Mutating a nanobody against a CspA family cold shock protein

The target was a cold shock protein of the CspA family from Micromonosporaceae, possibly just one domain of it.

Target sequence: MQGTIANFDPETRSGSLLLDDGTPLAFGADAFNRSGLRLLRLGQRVTVESDATGVVWRVLIPGVA

Starting nanobody, numbered sequentially along the chain: QVQLVESGGGLVQAGGSLRLSCAASGSDSKLLLSGWYRQAPGKQRELVAVIFVGGFPYYADSVEGRSTISSDNAKNTVYLQLSSLKPEDTAVYYCNAAAISKSYSGGVESYWGQGTQVTVSS

Predicted structure:
């Protein structure tokens, strides 16, 4: 799944995004920390990995594994 | 933790307008997004509109051009203005918000209001 970052707070390491299908999602520090990234910016394209229950598990920049 | 209370629903004639309000209360967990969903009888709940922290709105195609979502951060309230209402807009409208979880370190939680009925008569 790909989406676009709508908000990221570096203090809490959490944010929100809009998937390409129009689904709004929030993610917390654990999902962000699994990315290995330092920050995300408004408008950043991301790949979203969810667990079996649909909860965001990891957020990645496409092409950066 | 966070409680959401909707108001502003009711019976309205086709072509009319309503303004829905969603007041958030409880602990001041940082909200990450908030918005409105609706569920008509026999249908699945569908997104109507969302507003992200930072002020960007997003609208479902079914209400694009006929709705405006906005927030008043001082009052912790999100508004949905619906106009040019049609009978197919009849549904229970639910407020939704996602916030940093107090129960799960590193996680987020979603909160829902009880819903407010909107009925559009012809």
């Amino acid at each position: 799944m790909q989406g676009t970052i709508a908000n990221f707070d570096p203090e809490t390491r959490s944010g929100s995004l809009l998937l390409d299908d129009g689904t709004p999602l929030a993610f917390g520090a654990d999902a962000f920390n699994r990315s290995g990234l330092r920050l995300l910016r408004l408008g950043q394209r991301v790949t979203v990995e969810s667990d079996a229950t649909g909860v965001v598990w990891r957020v990645l920049i496409p092409g950066v594994a | 933790q966070v409680q959401l209370v909707e108001s502003g629903g009711g019976l309205v004639q086709a072509g009319g307008s309503l303004r829905l309000s969603c007041a958030a209360s409880g602990s001041d967990s940082k909200l990450l997004l908030s918005g409105w969903y609706r569920q008509a009888p026999g249908k699945q709940r569908e997104l109507v509109a969302v507003i992200f922290v930072g002020g960007f709105p997003y609208y479902a195609d079914s209400v694009e051009g006929r709705s405006t979502i906005s927030s008043d951060n001082a009052k912790n309230t999100v508004y949905l203005q619906l106009s040019s209402l049609k009978p197919e807009d009849t549904a229970v409208y639910y407020c939704n918000a996602a916030a940093i979880s107090k129960s799960y370190s590193g996680g987020v939680e979603s909160y829902w209001g009880q819903g407010t009925q909107v009925t559009v008569s012809s």

All structures and binding outcomes here are predictions from modelled interfaces, not measurements.

The first mutant combined I100F, S105D and G107A in the binder's CDR3. I100 had packed on target T12 and S14, while S105 and G107 only grazed target D30 and G28, respectively. In the prediction, this mutant plausibly bound worse than the starting design. F100 kept the same partners, D105 had no steady contact, A107 brushed D30, and binder V53 lost target N7. An aspartate near the acidic D30 may have been unwelcome, but no mutation was isolated.

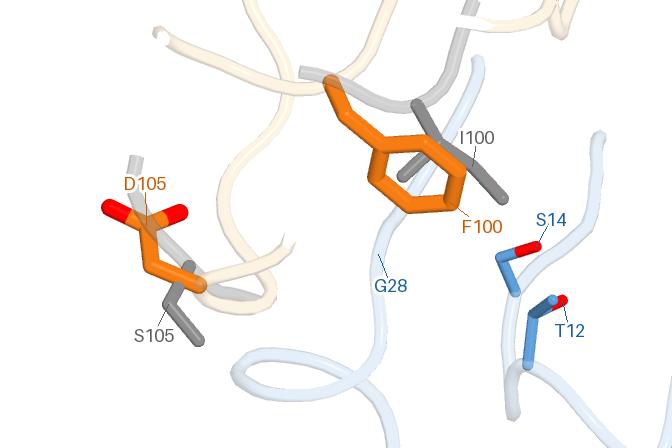
I100F and S105D near target T12, S14 and G28, with old side chains in gray, new ones in orange and target residues in blue. Throughout, dashed lines are the polar contacts of just the one model drawn; the discussion ignores those that don't recur across predictions.

The next mutant carried F52Y and F56A in CDR2 and S105T in CDR3. F52 had packed against target A6, S16, L17, L18 and P24, F56 had no steady contact, and S105 grazed target D30. Modelling suggested it might well bind far less avidly than the starting design. It could not be placed on the target with confidence. Pushing a hydroxyl into the largely greasy patch around F52 could have been costly, though the other mutations may have contributed.

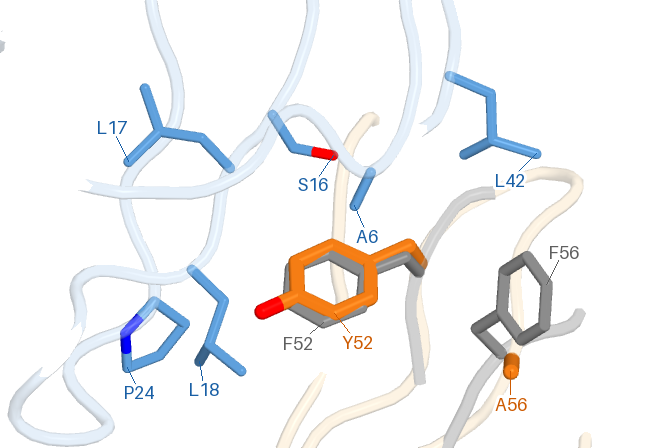
F52Y and F56A with target A6, S16, L17, L18, P24 and L42.

L33Y changed a CDR1 leucine that lay on target P24, L25 and A26. The mutant was predicted to be affinity-enhancing and became the running best. Y33 kept all three contacts and added a hydrogen bond to the backbone of P24. Tyrosine probably suited this strand because its ring could cover nonpolar surface while it also satisfied a polar backbone group.

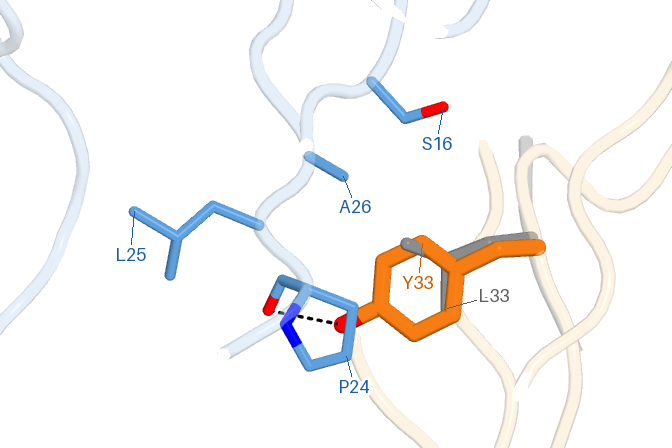
L33Y with target S16, P24, L25 and A26.

F56N, Y58R and G106Y came next. F56 had grazed target A6, Y58 in CDR2 had packed on target L18 and G22, and G106 in CDR3 had made backbone-to-backbone hydrogen bonds with target A29 and D30. The mutant's computed affinity seemed lower than that of the running best. N56 brushed A6 and target L42, R58 held only L18, and Y106 kept both hydrogen bonds while packing on A29. Losing the flat ring over G22 was one possible cause.

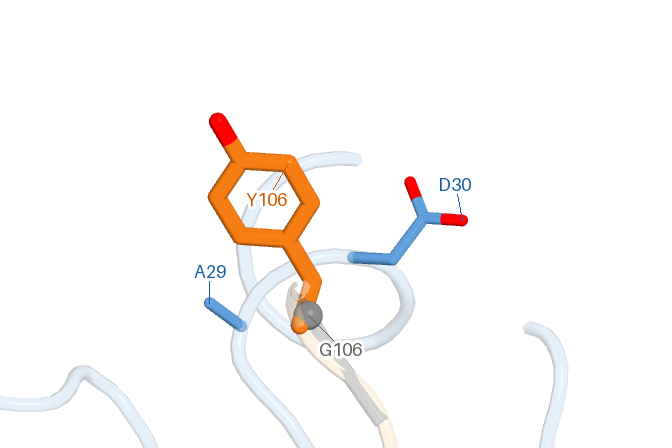
G106Y with target A29 and D30.

G106D alone altered the same glycine, whose backbone was paired with target A29 and D30. It was expected to weaken binding. D106 packed on both residues but lost the hydrogen bonds, and binder I100 lost target T12. The new carboxylate sat close to that of D30, so repulsion between like charges probably disturbed the loop.

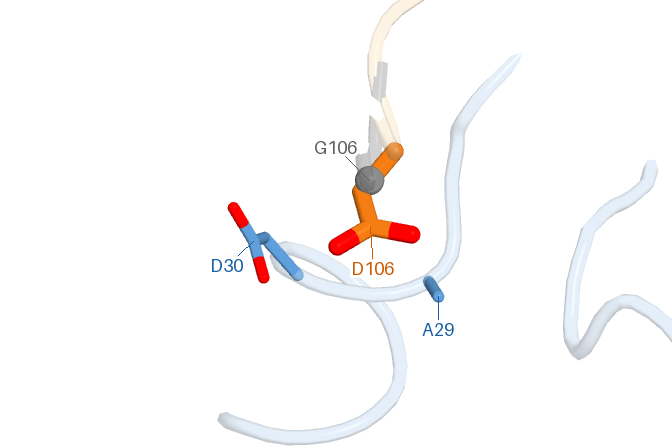
G106D with target A29 and D30.

F56M replaced the CDR2 phenylalanine that lightly touched target A6. The modelled interface bound about the same, and the running best stayed unchanged. M56 did pack on A6, but that small gain in nonpolar contact apparently counted for little.

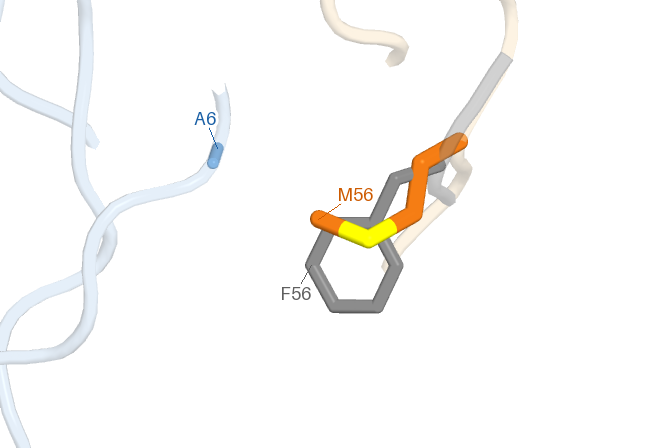
F56M with target A6.

Another mutant joined L32Y in CDR1 with F56V and G107N. L32 had packed on target A26, while F56 and G107 skimmed target A6 and G28. By prediction, it plausibly bound far worse than the running best. Y32 packed on target S14, G15 and A26 and hydrogen-bonded to S14, whereas V56 and N107 made no steady contact. Binder I100 lost target T12 and S14, and binder G106 lost its bond to target A29. The larger ring may have crowded CDR3 off the target, gaining contacts at a neighbor's expense.

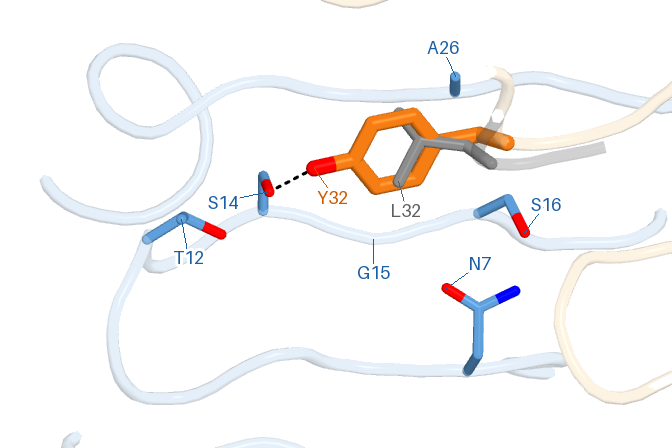
L32Y with target N7, T12, S14, G15, S16 and A26.

F52T, Y58F and G106V were then tried together. F52 had covered the target patch around L17 and L18, Y58 had rested on target L18 and G22, and G106 had bonded to target A29 and D30. The model indicated that this binder might well bind far less avidly. T52 reached only target A6, and F58 traded L18 for target D21. V106 kept its backbone bonds and added packing, and binder L47 gained target G22. The likeliest problem was that threonine was too small to replace the ring at 52.

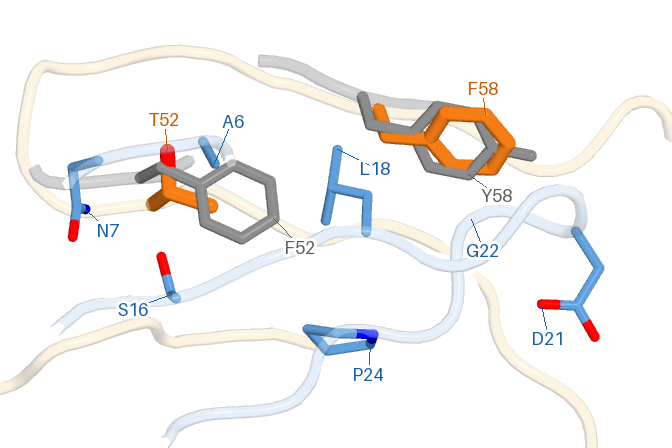
F52T and Y58F with target A6, N7, S16, L18, D21, G22 and P24.

The following mutant carried L32T, A98L and G106S. L32 had packed on target A26, A98 in CDR3 had just reached that same residue, and G106 had paired with target A29 and D30. It was predicted to be strongly affinity-lowering. No reliable binding arrangement emerged, so contacts could not explain the result. Shrinking one side chain beside A26 while enlarging another might have spoiled the fit.

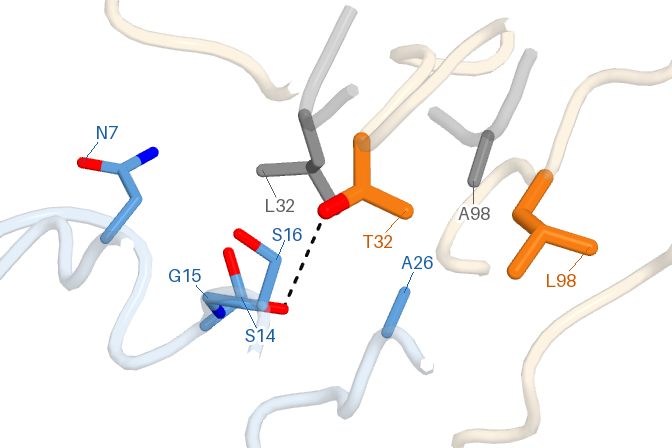
L32T and A98L with target N7, S14, G15, S16 and A26.

Y33F, V53S and G106S followed. Y33 had packed along target P24 to A26 and bonded to the P24 backbone, V53 in CDR2 had touched target N7, and G106 had bonded to target A29 and D30. Predicted affinity seemed about the same, so the running best stood. F33 kept the packing without the hydrogen bond, and S53 still touched N7. S106 lost its backbone bonds and only brushed target G28, D30 and V55. Unless the mutations offset one another, the ring at 33 mattered more than its hydroxyl, and G106S alone was unlikely to explain the previous result.

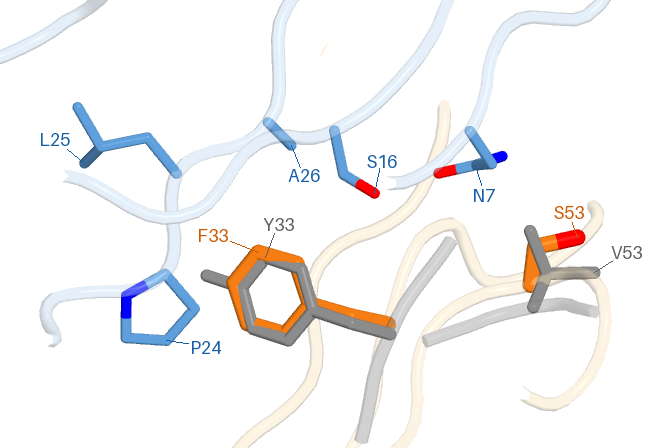
Y33F and V53S with target N7, S16, P24, L25 and A26.

F56M was next paired with G107H, at two positions that had only glanced off target A6 and G28. The pair was expected to improve binding, and both mutations entered the running best. M56 packed on A6, while H107 and binder Y104 both packed on target D30. Since F56M alone had changed little, the gain probably came from H107, by itself or together with M56. Histidine's polar ring offered a reasonable partner for an exposed aspartate.

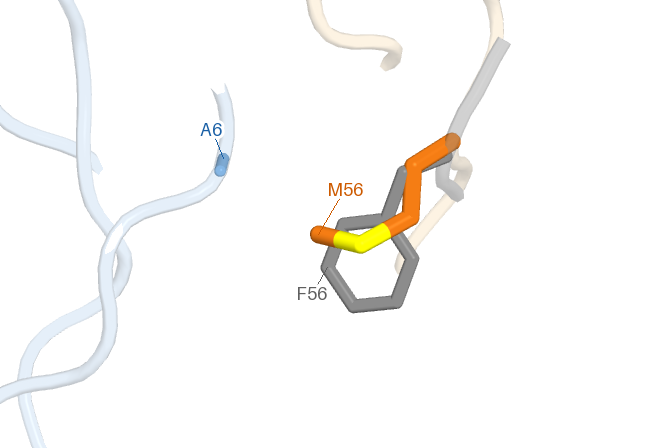
F56M with target A6.

The next mutant combined Y58H, A98N and I100V. Y58 had lain on target L18 and G22, A98 had grazed target A26, and I100 had packed on target T12 and S14. The computed interface bound better, and all three were carried into the running best. Each new residue kept its predecessor's partners, but contacts shifted elsewhere. Binder K30 gained target D9, and binder L32 gained target S14 and G15. Meanwhile binder V53 left target N7, Y104 stopped packing on target D30, and G106 lost its bond to target A29. Smaller side chains at 58 and 100 may have let CDR1 settle closer, though no single mutation could be credited.

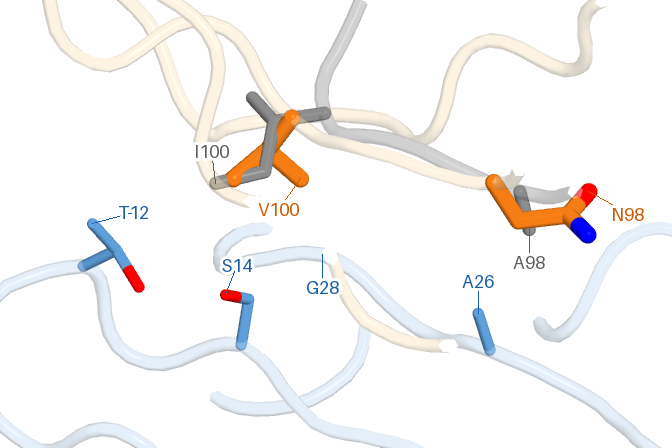
I100V and A98N with target T12, S14, A26 and G28.

P57T and G106T changed a CDR2 proline with no steady target contact and the glycine whose backbone still bonded to target D30. In the model, this mutant plausibly bound about the same, and it was not kept. T57 stayed out of contact, while T106 kept the bond and added packing on D30. Binder K30 lost a salt bridge to target D9, and binder Y104 lost a hydrogen bond to D30. Either gains and losses balanced, or those polar contacts were worth little.

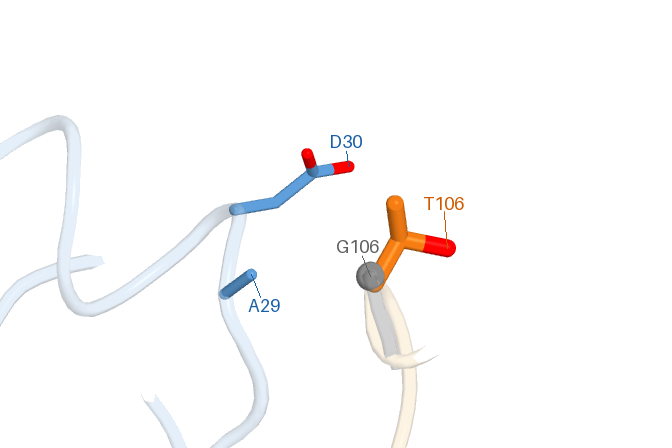
G106T with target A29 and D30.

V50T and N98Y altered a CDR2 valine that packed on target P24 and the asparagine that skimmed target A26. The prediction was that this binder might well bind far less avidly. Both new residues had the same contacts as before, and only binder Y104's hydrogen bond to target D30 disappeared, which hardly explained so large a drop. A hydroxyl against proline, or too much bulk at 98, could have been responsible.

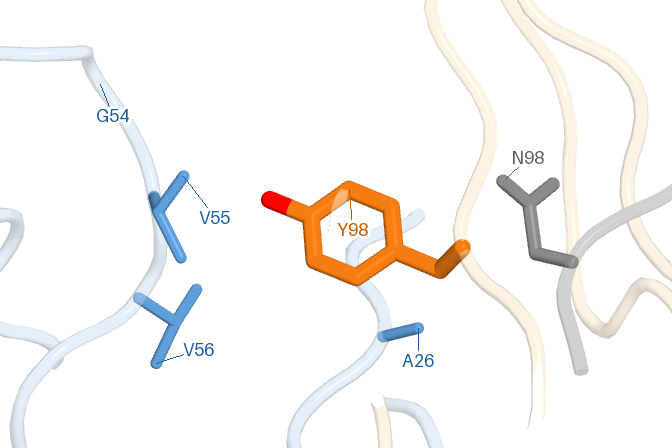
N98Y with target A26, G54, V55 and V56.

Y104D replaced the CDR3 tyrosine that hydrogen-bonded to target D30. It was predicted to be roughly affinity-preserving and was not carried forward. D104 made no steady contact, suggesting that the bond was dispensable and that this aspartate, unlike D106, could stay clear of D30.

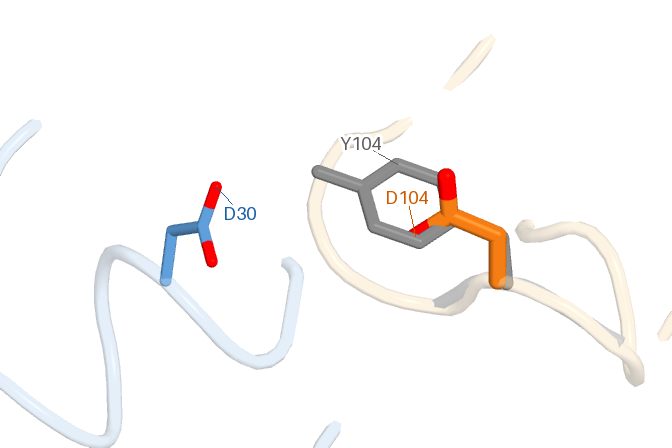
Y104D with target D30.

L32T, Y33R and S105N were then combined. L32 had packed on target S14, G15 and A26, with backbone hydrogen bonds to target N7 and S16. Y33 had covered target P24 to A26, and S105 had hydrogen-bonded to the backbone of target T12 and A29. Computed affinity seemed far lower than that of the running best. The model found no convincing placement on the target. Disturbing three well-connected residues, including putting a charge on a nonpolar patch, probably cost too much, though their shares could not be separated.

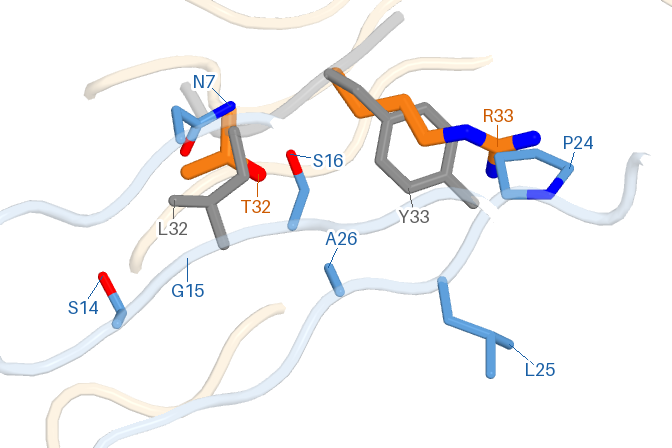
L32T and Y33R, laid onto the earlier design's pose, with target N7, S14, G15, S16, P24, L25 and A26.

The best design overall carried L33Y, F56M, Y58H, A98N, I100V and G107H. It was predicted to bind far better than the starting nanobody, with a confidently modelled interface.

Final sequence: QVQLVESGGGLVQAGGSLRLSCAASGSDSKLLYSGWYRQAPGKQRELVAVIFVGGMPHYADSVEGRSTISSDNAKNTVYLQLSSLKPEDTAVYYCNANAVSKSYSGHVESYWGQGTQVTVSS

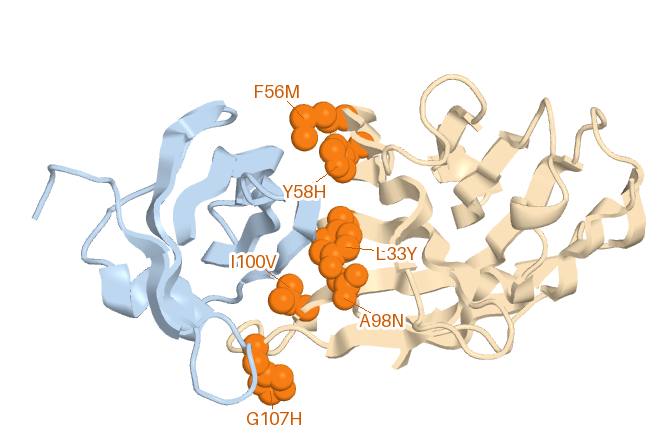
The final complex, with the target in pale blue, the binder in pale orange and side chains that differ from the start as orange spheres.

The predictions favored nonpolar packing across the target's strands: phenylalanine at binder position 52 over target A6, S16, L17, L18 and P24, and an aromatic ring at 33 along target P24 to A26. Around these sat binder L32 on target S14, G15 and A26, V50 on P24, H58 on L18 and G22, and V108 on A26 and F27. In CDR3, they favored modest side chains at 98 and 100, serine at 105 for bonding to target T12 and A29, and histidine at 107 near target D30. Position 106 tolerated glycine, serine or threonine, and the side chains at 56 and 104 seemed to matter little.

The clearest thing to avoid was a negative charge at binder 106, beside target D30. Every mutant that replaced L32 or F52, or put leucine or tyrosine at 98, was also predicted to bind far worse, although each carried other mutations too.